Nanobody design against a Paenibacillaceae luciferase domain-containing protein

The target is a luciferase domain-containing protein from Paenibacillaceae; the sequence used may be one domain of it.

Target sequence: MTERTKPPAWFAEVCAWPGVTTGPHRFGGTEFLVNGKEIGHTHGFSLVDILLPKAVRDEAIARGKASPHHIHPESNWVSVHVTDDAAAAHAVELLRFNYDRLMNKDSARD

The binder is a nanobody (VHH) of 114 residues. Its residues are numbered sequentially along the chain, not by an antibody numbering scheme.

Starting nanobody: QVQLQESGGGLVQAGGSLRLSCAASGSTGIINGMGWYRQAPGKQREFVAISIAGGIGYAGSVKGRFTISRDNAKNTVYLQMNSLEPEDTAVYYCNVLDGLWEYWGQGTQVTVSA

A model of the two together, with the target as the first chain:
Amino acid sequence: MTERTKPPAWFAEVCAWPGVTTGPHRFGGTEFLVNGKEIGHTHGFSLVDILLPKAVRDEAIARGKASPHHIHPESNWVSVHVTDDAAAAHAVELLRFNYDRLMNKDSARD
Amino acid sequence: QVQLQESGGGLVQAGGSLRLSCAASGSTGIINGMGWYRQAPGKQREFVAISIAGGIGYAGSVKGRFTISRDNAKNTVYLQMNSLEPEDTAVYYCNVLDGLWEYWGQGTQVTVSA
């Protein structure tokens, strides 16, 4: 019997960050947004794509926290394949980096 | 509710080929993506390949040897596995994305003997 995957705890955690909203990704999945700007998106609950500054992308890949993007490995997007709790923590950490960066940018403009 | 039927696994000698299939039925919408993960004994499940609206992607360890394809009329995804190595031995899981929902197959065993 095939079972539908329930939303995991890490997904609920990100949704609960102050200022985070969600919207549908064009071809399925969920975009996480802060003031209309994407911090990352999912395809299901086992694949998270995150756009990072090049230096942060390179370090995340070198440290094993993320993989090159599943389709565009040369881009500044990374993929986190959430197959265990450690990978989930890495996805949350990288999403938090973008969240903090966007929140600091918005604060600086005040 | 979506039902997944995986097939095509088995025992094969190193250098050989297998073709896995996963047919999805019962979808109430458009299936957005279909892919494959695998899990060897004592290891964590790892990404193999995905076919989604943005394109096709592969894990580095299988690129050039494995080919993912889809028959959208049958809602079926395939994994053609060539040049198999003992390290490819694992249970292979179909992963299907139907709208916001994610589904996993029960897995099919692939065993590659030296």

All structures and outcomes described here were computed from models of the complex; nothing was measured at the bench.

The site combines a loop near the target's N-terminus, including Arg4 and Thr5, with strand and loop residues around His43 to Ser46, the loop at His70 and Ile71, and the stretch from His81 to Asp84. It therefore offers histidines, a positive charge, small polar groups and exposed backbone. In the starting model, the binder's CDR3 covered the N-terminal loop and the His43 to Ser46 segment. Glu102 was its most connected residue, with hydrogen bonds to the target's Thr5, Phe45 and Ser46. CDR2 lay over Phe27, His43 and His70, while framework residues Tyr37, Arg45 and Phe47 reached His70, His81 and Thr83.

Each design below carried two mutations on top of the running best, so an outcome belongs to the pair unless another design separates them. A design became the running best only if it was predicted to improve on it.

1. This design combined L97I and L100E, both in CDR3. Leu97 had rested against the target's His43, and Leu100 had made only slight contact with Gly29, Thr30 and Phe45. The pair was computed to be favorable and became the running best. Ile97 kept His43 and added Gly44, while Glu100 still only grazed Thr30 and Phe45. Nearby, the binder's Gly99 gained a backbone-to-backbone hydrogen bond with Gly29. That extra bond may have helped, but the contacts do not show which mutation mattered more.

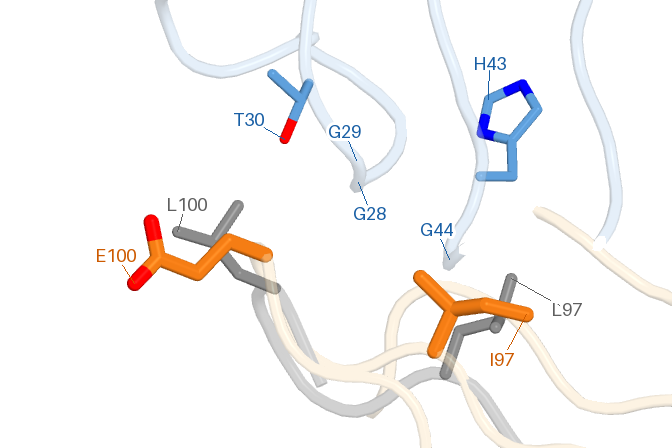
L97I and L100E near the target's His43, Gly44 and Thr30, with the old side chains in gray, the new ones in orange and the target's residues in blue. Dashes in these pictures mark polar contacts in a single prediction; the description keeps to bonds found in a majority of the models.

2. The mutations were G55S in CDR2 and W101I in CDR3. Gly55 had brushed the target's Ile71, and Trp101 had lain against Arg4. Predicted binding was weaker, so the running best stayed in place. Ser55 made firmer contact with Ile71, and Ile101 still touched Arg4. However, Glu102 lost its backbone hydrogen bond to Thr5, and Ile52 lost Phe27. One likely factor is that isoleucine offers Arg4 a smaller surface than tryptophan, and no aromatic one.

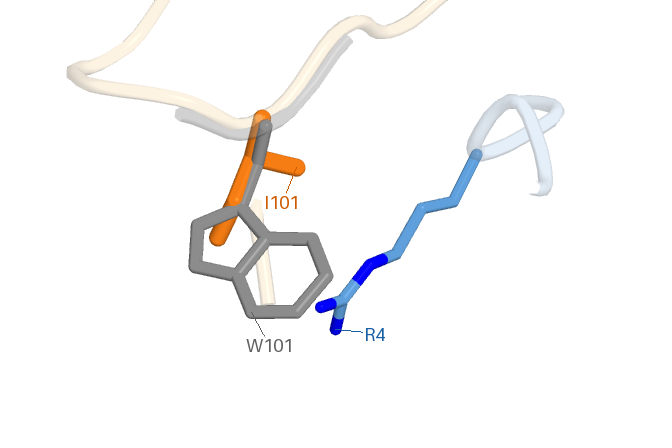
W101I beside the target's Arg4.

3. Here G57Q in CDR2 was paired with E102S in CDR3. Gly57 had only skimmed His70 and Ile71. Glu102 had held Thr5 and Ser46 through hydrogen bonds, had also bonded to the backbone of Phe45 and Ser46, and had touched Gly44. The pair was predicted to be very harmful and was dropped. The model did not place this variant reliably, so its new contacts cannot be read. Serine is much shorter than glutamate and carries no charge, so it probably could not maintain the same set of bonds.

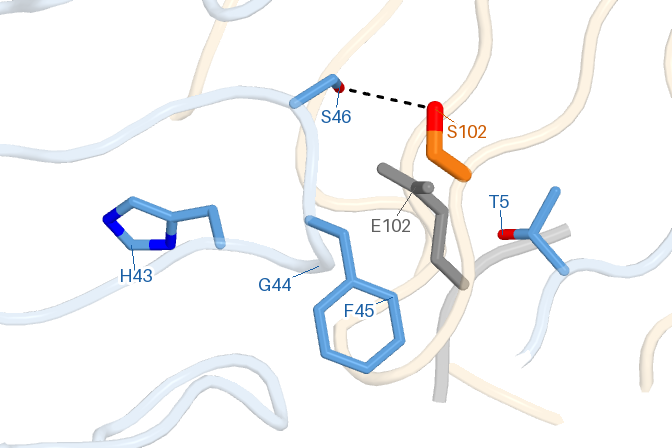
E102S near the target's Thr5, Phe45 and Ser46.

4. G33L in CDR1 was combined with I52R in CDR2. Gly33 had no lasting contact with the target, whereas Ile52 had lain against Phe27 and His43. The design outperformed the running best in silico and replaced it. Leu33 now covered His43, and Arg52 formed a hydrogen bond to His70 while resting against Ile71. A plausible reason is that arginine added a polar link that isoleucine could not make, while leucine took over the nonpolar contact with His43.

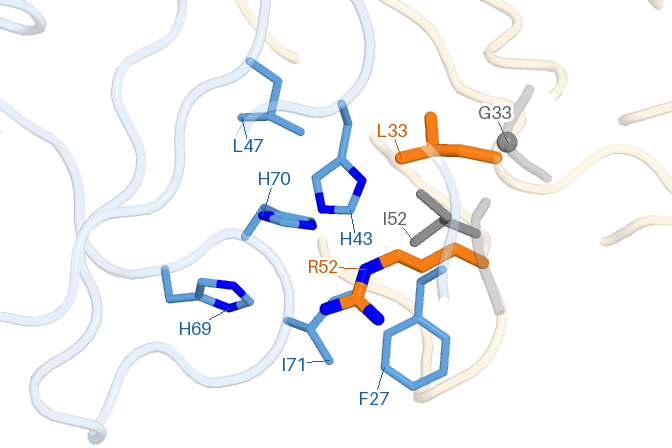
G33L and I52R near the target's His43, His70 and Ile71.

5. The next pair was G55D in CDR2 and Y103N in CDR3. Gly55 had touched Ile71 lightly. Tyr103 had lain against Thr2, Glu3 and Arg4, with a hydrogen bond to Arg4. This design underperformed in silico, and the running best was unchanged. Asp55 settled against Ile71, and Asn103 kept the hydrogen bond to Arg4 but not the broader contact. Elsewhere, Arg52 lost its hydrogen bond to His70 and Arg45 lost contact with Thr83. The lost link to His70 may explain part of the drop.

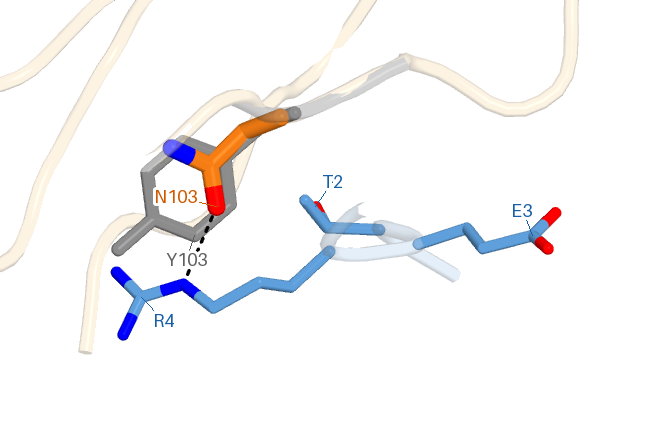
Y103N near the target's Thr2, Glu3 and Arg4.

6. G57S in CDR2 came with Y103R in CDR3. Gly57 had grazed His70 and Ile71, and Tyr103 still had its contacts with Thr2, Glu3 and Arg4. Predicted binding was much weaker, and the design was not kept. Ser57 did gain a hydrogen bond to the backbone of His70, but Arg103 was left with only faint contact to Glu3 and Thr5. The framework residue Leu4 also lost its hold on Thr2. Arginine facing the target's Arg4 probably brought unfavorable repulsion between like charges.

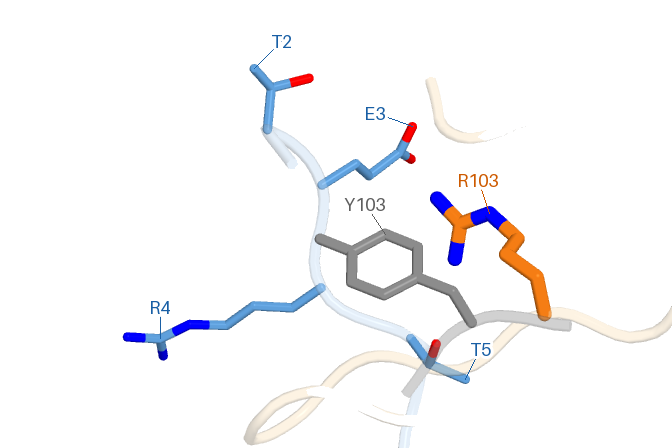
Y103R near the target's Glu3, Arg4 and Thr5.

7. This design carried R52L in CDR2 and I97F in CDR3. Arg52 had bonded to His70 and rested against Ile71; Ile97 had covered His43 and Gly44. The combination was computed to be strongly unfavorable, leaving the running best as it was. Leu52 moved onto His43, and Phe97 touched Gly44 and Phe45 instead of His43. Gly99 lost its backbone bond with Gly29, and Glu102 lost one to Thr5. Leucine cannot form arginine's hydrogen bond to His70, which likely contributed.

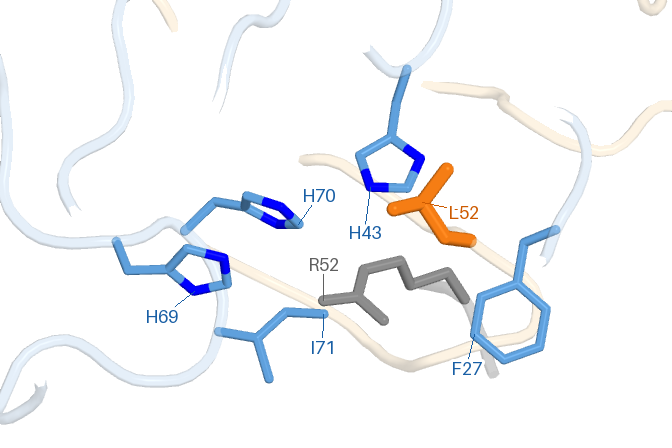
R52L near the target's His43, His70 and Ile71.

8. L33Y in CDR1 was tested with E102L in CDR3. Leu33 had lain against His43. Glu102 had bonded to Thr5 and Ser46 and had touched Gly44 and Phe45. In silico, the design fell far short of the running best and was set aside. Its predicted placement was too uncertain for contacts to be assigned. Leucine is similar in bulk to glutamate but has no polar group at its end, so the side chain's hydrogen bonds would be expected to disappear.

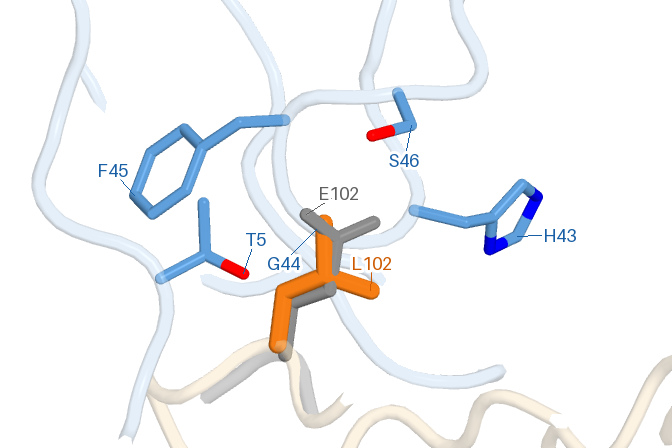
E102L, laid onto the earlier design's pose, near the target's Thr5, Phe45 and Ser46.

9. The pair was I56T in CDR2 and E102F in CDR3. Ile56 had made slight contact with His70 and Ile71, while Glu102 had the same bonds to Thr5 and Ser46 as before. The change was predicted to be severely harmful, and the running best remained. Again, the complex was not modelled with enough confidence to describe new contacts. Phenylalanine is bulky and nonpolar, so it was probably a poor substitute for a charged residue surrounded by hydrogen-bonding partners.

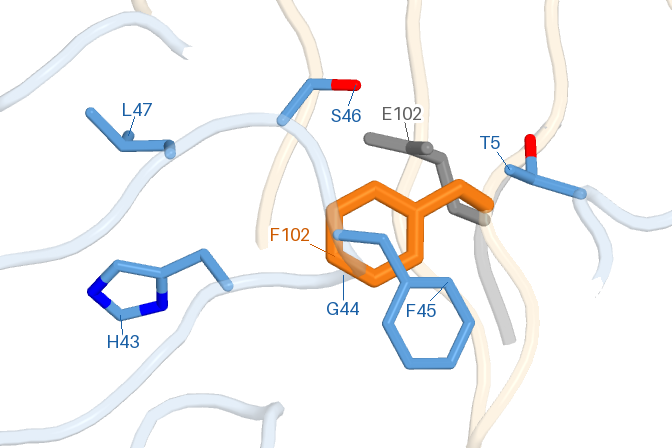
E102F, laid onto the earlier design's pose, near the target's Thr5, Phe45 and Ser46.

10. L33I in CDR1 was joined by Y103D in CDR3. Leu33 had covered His43, and Tyr103 had touched Thr2, Glu3 and Arg4, with a hydrogen bond to Arg4. Predicted binding was stronger, and this design became the running best. The binder shifted on the target. Ile33 still covered His43, but Asp103 had no stable contact. Glu100 now formed a salt bridge with Arg4, Asn32 bonded to the backbone of Phe27, and Gly99 paired with the backbone of Gly44. The new salt bridge is a likely contributor, though the separate effects of the two mutations are unknown.

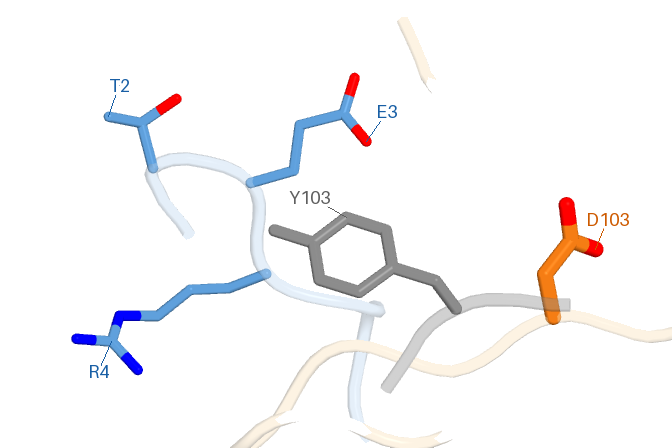
Y103D near the target's Thr2, Glu3 and Arg4.

11. G57Q in CDR2 returned, this time with E100F in CDR3. Gly57 had skimmed His70 and Ile71. Glu100 had held Arg4 by a salt bridge, Thr30 by a hydrogen bond and Thr5 through its backbone. The result was computed to be very unfavorable, and the design was discarded. No dependable placement emerged, so the new contacts are unknown. Phenylalanine has no charge with which to replace the salt bridge to Arg4, which probably counted against it.

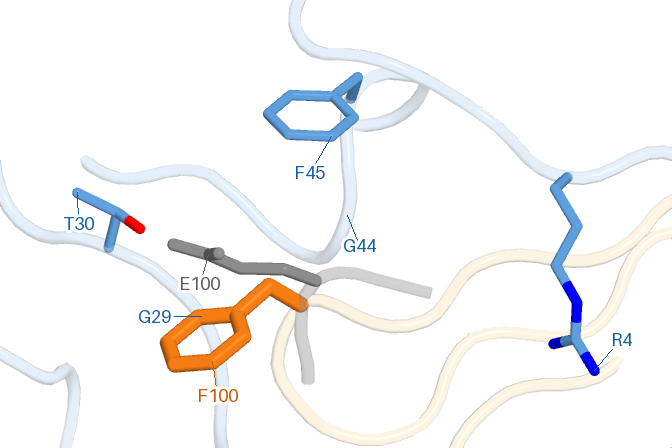
E100F near the target's Arg4, Thr30 and Phe45.

12. I33V in CDR1 was paired with G57R in CDR2. Ile33 had rested against His43, and Gly57 had lightly touched His70 and Ile71. The design did much worse than the running best in silico and was not carried forward. The modelled arrangement was not trustworthy enough to show what either new residue touched. Arginine is far larger than glycine, so crowding at position 57 is possible, but the smaller I33V change cannot be excluded as a cause.

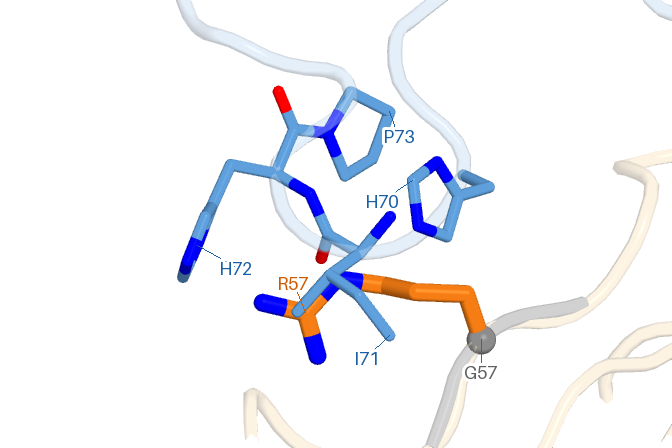
G57R, laid onto the earlier design's pose, near the target's His70, Ile71 and Pro73.

13. The mutations were I33D in CDR1 and E100L in CDR3. Ile33 had covered His43, and Glu100 had its salt bridge with Arg4 and its bonds to Thr5 and Thr30. Predicted binding was far weaker, so the running best stood. Asp33 only grazed His43. Leu100 lay against Arg4 and Phe45 and kept one backbone pairing with Thr5, but the salt bridge and the bond to Thr30 were gone. Contact with the uncharged leucine probably did not make up for losing them.

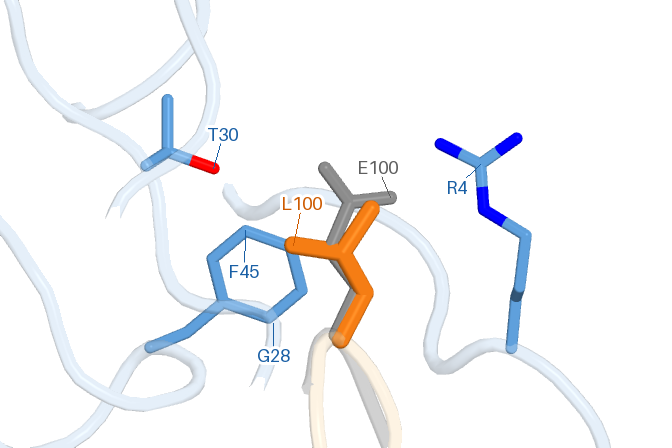
E100L near the target's Arg4, Thr30 and Phe45.

14. Here I33L in CDR1 accompanied G57S in CDR2. Ile33 had lain against His43, and Gly57 had brushed His70 and Ile71. The pair was predicted to be strongly harmful and was rejected. Leu33 left His43 for slight contact with Leu47 and His70. Ser57 bonded to the backbone of His70, yet Phe47 lost His70, Glu100 lost its bond to Thr30, and Trp104 lost Thr83. These losses likely outweighed the one new hydrogen bond.

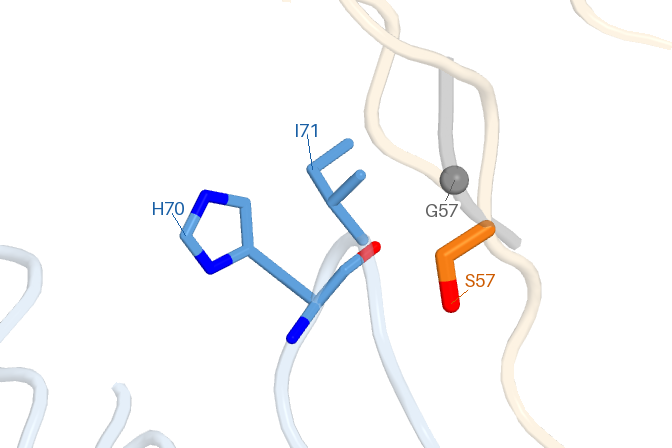
G57S near the target's His70 and Ile71.

15. G57D in CDR2 was combined with W101K in CDR3. Gly57 had made faint contact with His70 and Ile71, while Trp101 had rested against Glu3 and formed a hydrogen bond to it. In silico, the design underperformed by a wide margin, and the running best was retained. Its pose was too uncertain to interpret. Lysine could in principle attract the negatively charged Glu3, so simple charge matching does not explain the result.

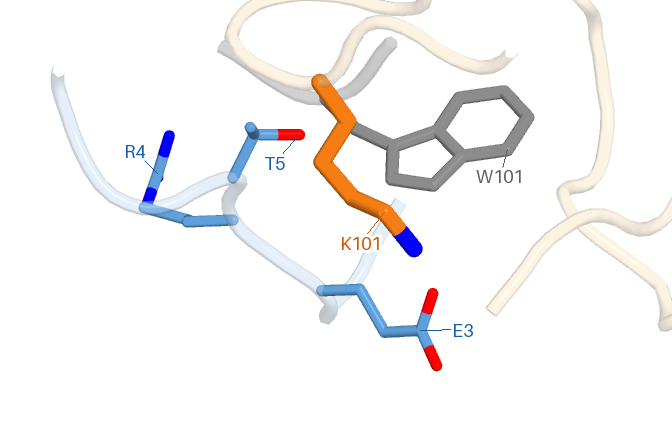
W101K, laid onto the earlier design's pose, near the target's Glu3, Arg4 and Thr5.

16. Both mutations, I97L and E100D, were in CDR3. Ile97 had covered His43; Glu100 had bridged to Arg4 and bonded to Thr5 and Thr30. The design was computed to be unfavorable and did not displace the running best. Leu97 touched His43 and Leu47. Asp100 kept the salt bridge and one backbone pairing with Thr5, but lost the bond to Thr30. Trp101 and Trp104 also lost contacts. Aspartate has the same charge as glutamate but is shorter, which may be why Thr30 was no longer held.

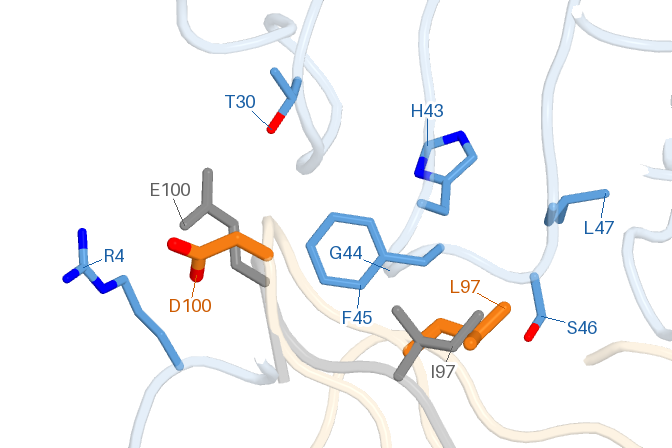
I97L and E100D near the target's Arg4, Thr30 and His43.

17. I33T in CDR1 was tried with I50N in CDR2. Ile33 had rested against His43, and Ile50 against His70. Predicted binding was much weaker, so neither mutation was retained. Thr33 had no lasting contact, and Asn50 only skimmed Leu47 and His70. Gly99 also lost its backbone bond with Gly44, and Glu100 its bond to Thr30. Replacing two nonpolar side chains with smaller or more polar ones probably weakened the contact around the histidines.

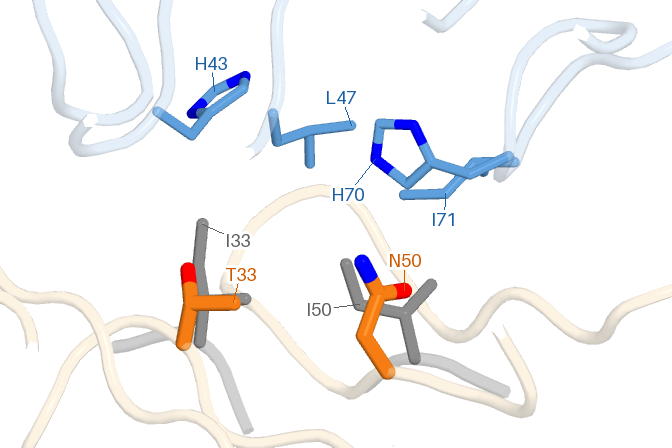
I33T and I50N near the target's His43, Leu47 and His70.

18. The pair was R52I in CDR2 and G99A in CDR3. Arg52 had bonded to His70 and lain against Ile71, and Gly99 had paired with the backbone of Gly44. The design was predicted to be highly unfavorable, and the running best was kept. Ile52 rested against Phe27 and Ile71 but had no hydrogen bond to His70. Ala99 only grazed Gly28, and its pairing with Gly44 was lost. The missing polar links are a reasonable explanation, shared between the two positions.

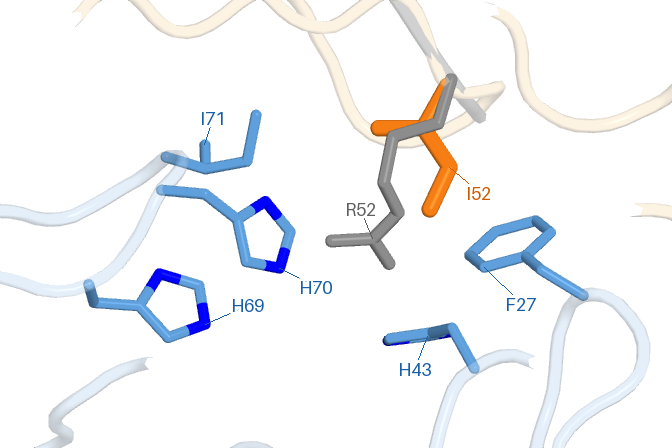
R52I near the target's Phe27, His70 and Ile71.

19. I33Y in CDR1 was combined with I97V in CDR3. Both isoleucines had lain against His43. The design underperformed in silico, and the running best did not change. Tyr33 and Val97 both still reached His43, and Val97 added Gly44. The binder shifted, however: Asn32 lost its bond to the backbone of Phe27, Gly99 its pairing with Gly44, and Tyr37 its contact with Thr83. Those losses may account for the decline better than the contacts at the mutated positions.

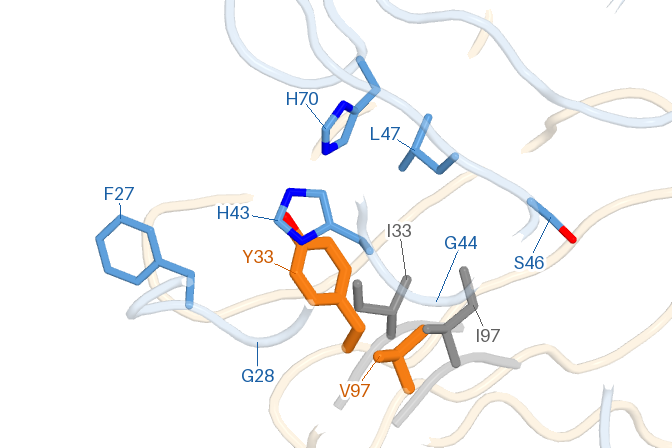
I33Y and I97V near the target's Phe27, His43 and Gly44.

The overall best was the design that introduced L33I and Y103D. Relative to the starting nanobody it carries G33I, I52R, L97I, L100E and Y103D, and its predicted binding was far stronger.

Final nanobody: QVQLQESGGGLVQAGGSLRLSCAASGSTGIINIMGWYRQAPGKQREFVAISRAGGIGYAGSVKGRFTISRDNAKNTVYLQMNSLEPEDTAVYYCNVIDGEWEDWGQGTQVTVSA

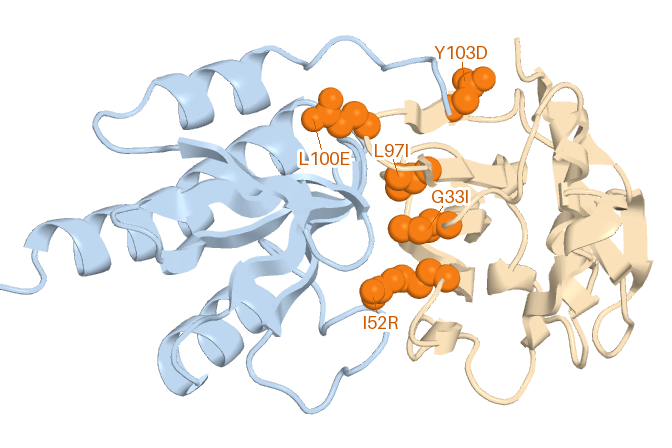
The whole final complex, with the target in pale blue, the binder in pale orange and the side chains that differ from the start shown as orange spheres.

What this target wants from a binder

The predictions favor acidic side chains in CDR3 opposite the target's N-terminal loop. Glu100 supplies a salt bridge to Arg4 and a bond to Thr30; aspartate kept the first but not the second, while leucine and phenylalanine came with large losses. Glu102 holds Thr5, Phe45 and Ser46, and serine, leucine and phenylalanine all appeared in much weaker designs. Those mutations were always paired, so the size of each effect is uncertain.

Around His43 and His70, the models favor nonpolar side chains at positions 33, 50 and 97, with isoleucine at all three in the final design. Leucine at 33 served in an earlier pose but not in the final one. Position 52 favors arginine, which bonds to His70; leucine and isoleucine there both came with large losses. Trp101 is best left alone on present evidence, as is Gly99, whose backbone pairs with Gly44. Framework residues Tyr37, Arg45, Phe47 and Trp104 support the edge near His70, His81 and Thr83, but were never varied.

Position 57 calls for caution. Every design that replaced its glycine, whether with glutamine, serine, arginine or aspartate, was predicted to be much weaker, even when serine gained a hydrogen bond. Each had a second mutation, so this is a strong suspicion, not an isolated effect. Position 55 likewise gave no gain with serine or aspartate. At 103, arginine is best avoided near Arg4, whereas aspartate was accepted without touching the target.

The broader lesson is that a new contact did not guarantee a better prediction. The favored designs kept the hydrogen bonds at the N-terminal loop and His70 together with nonpolar cover over His43.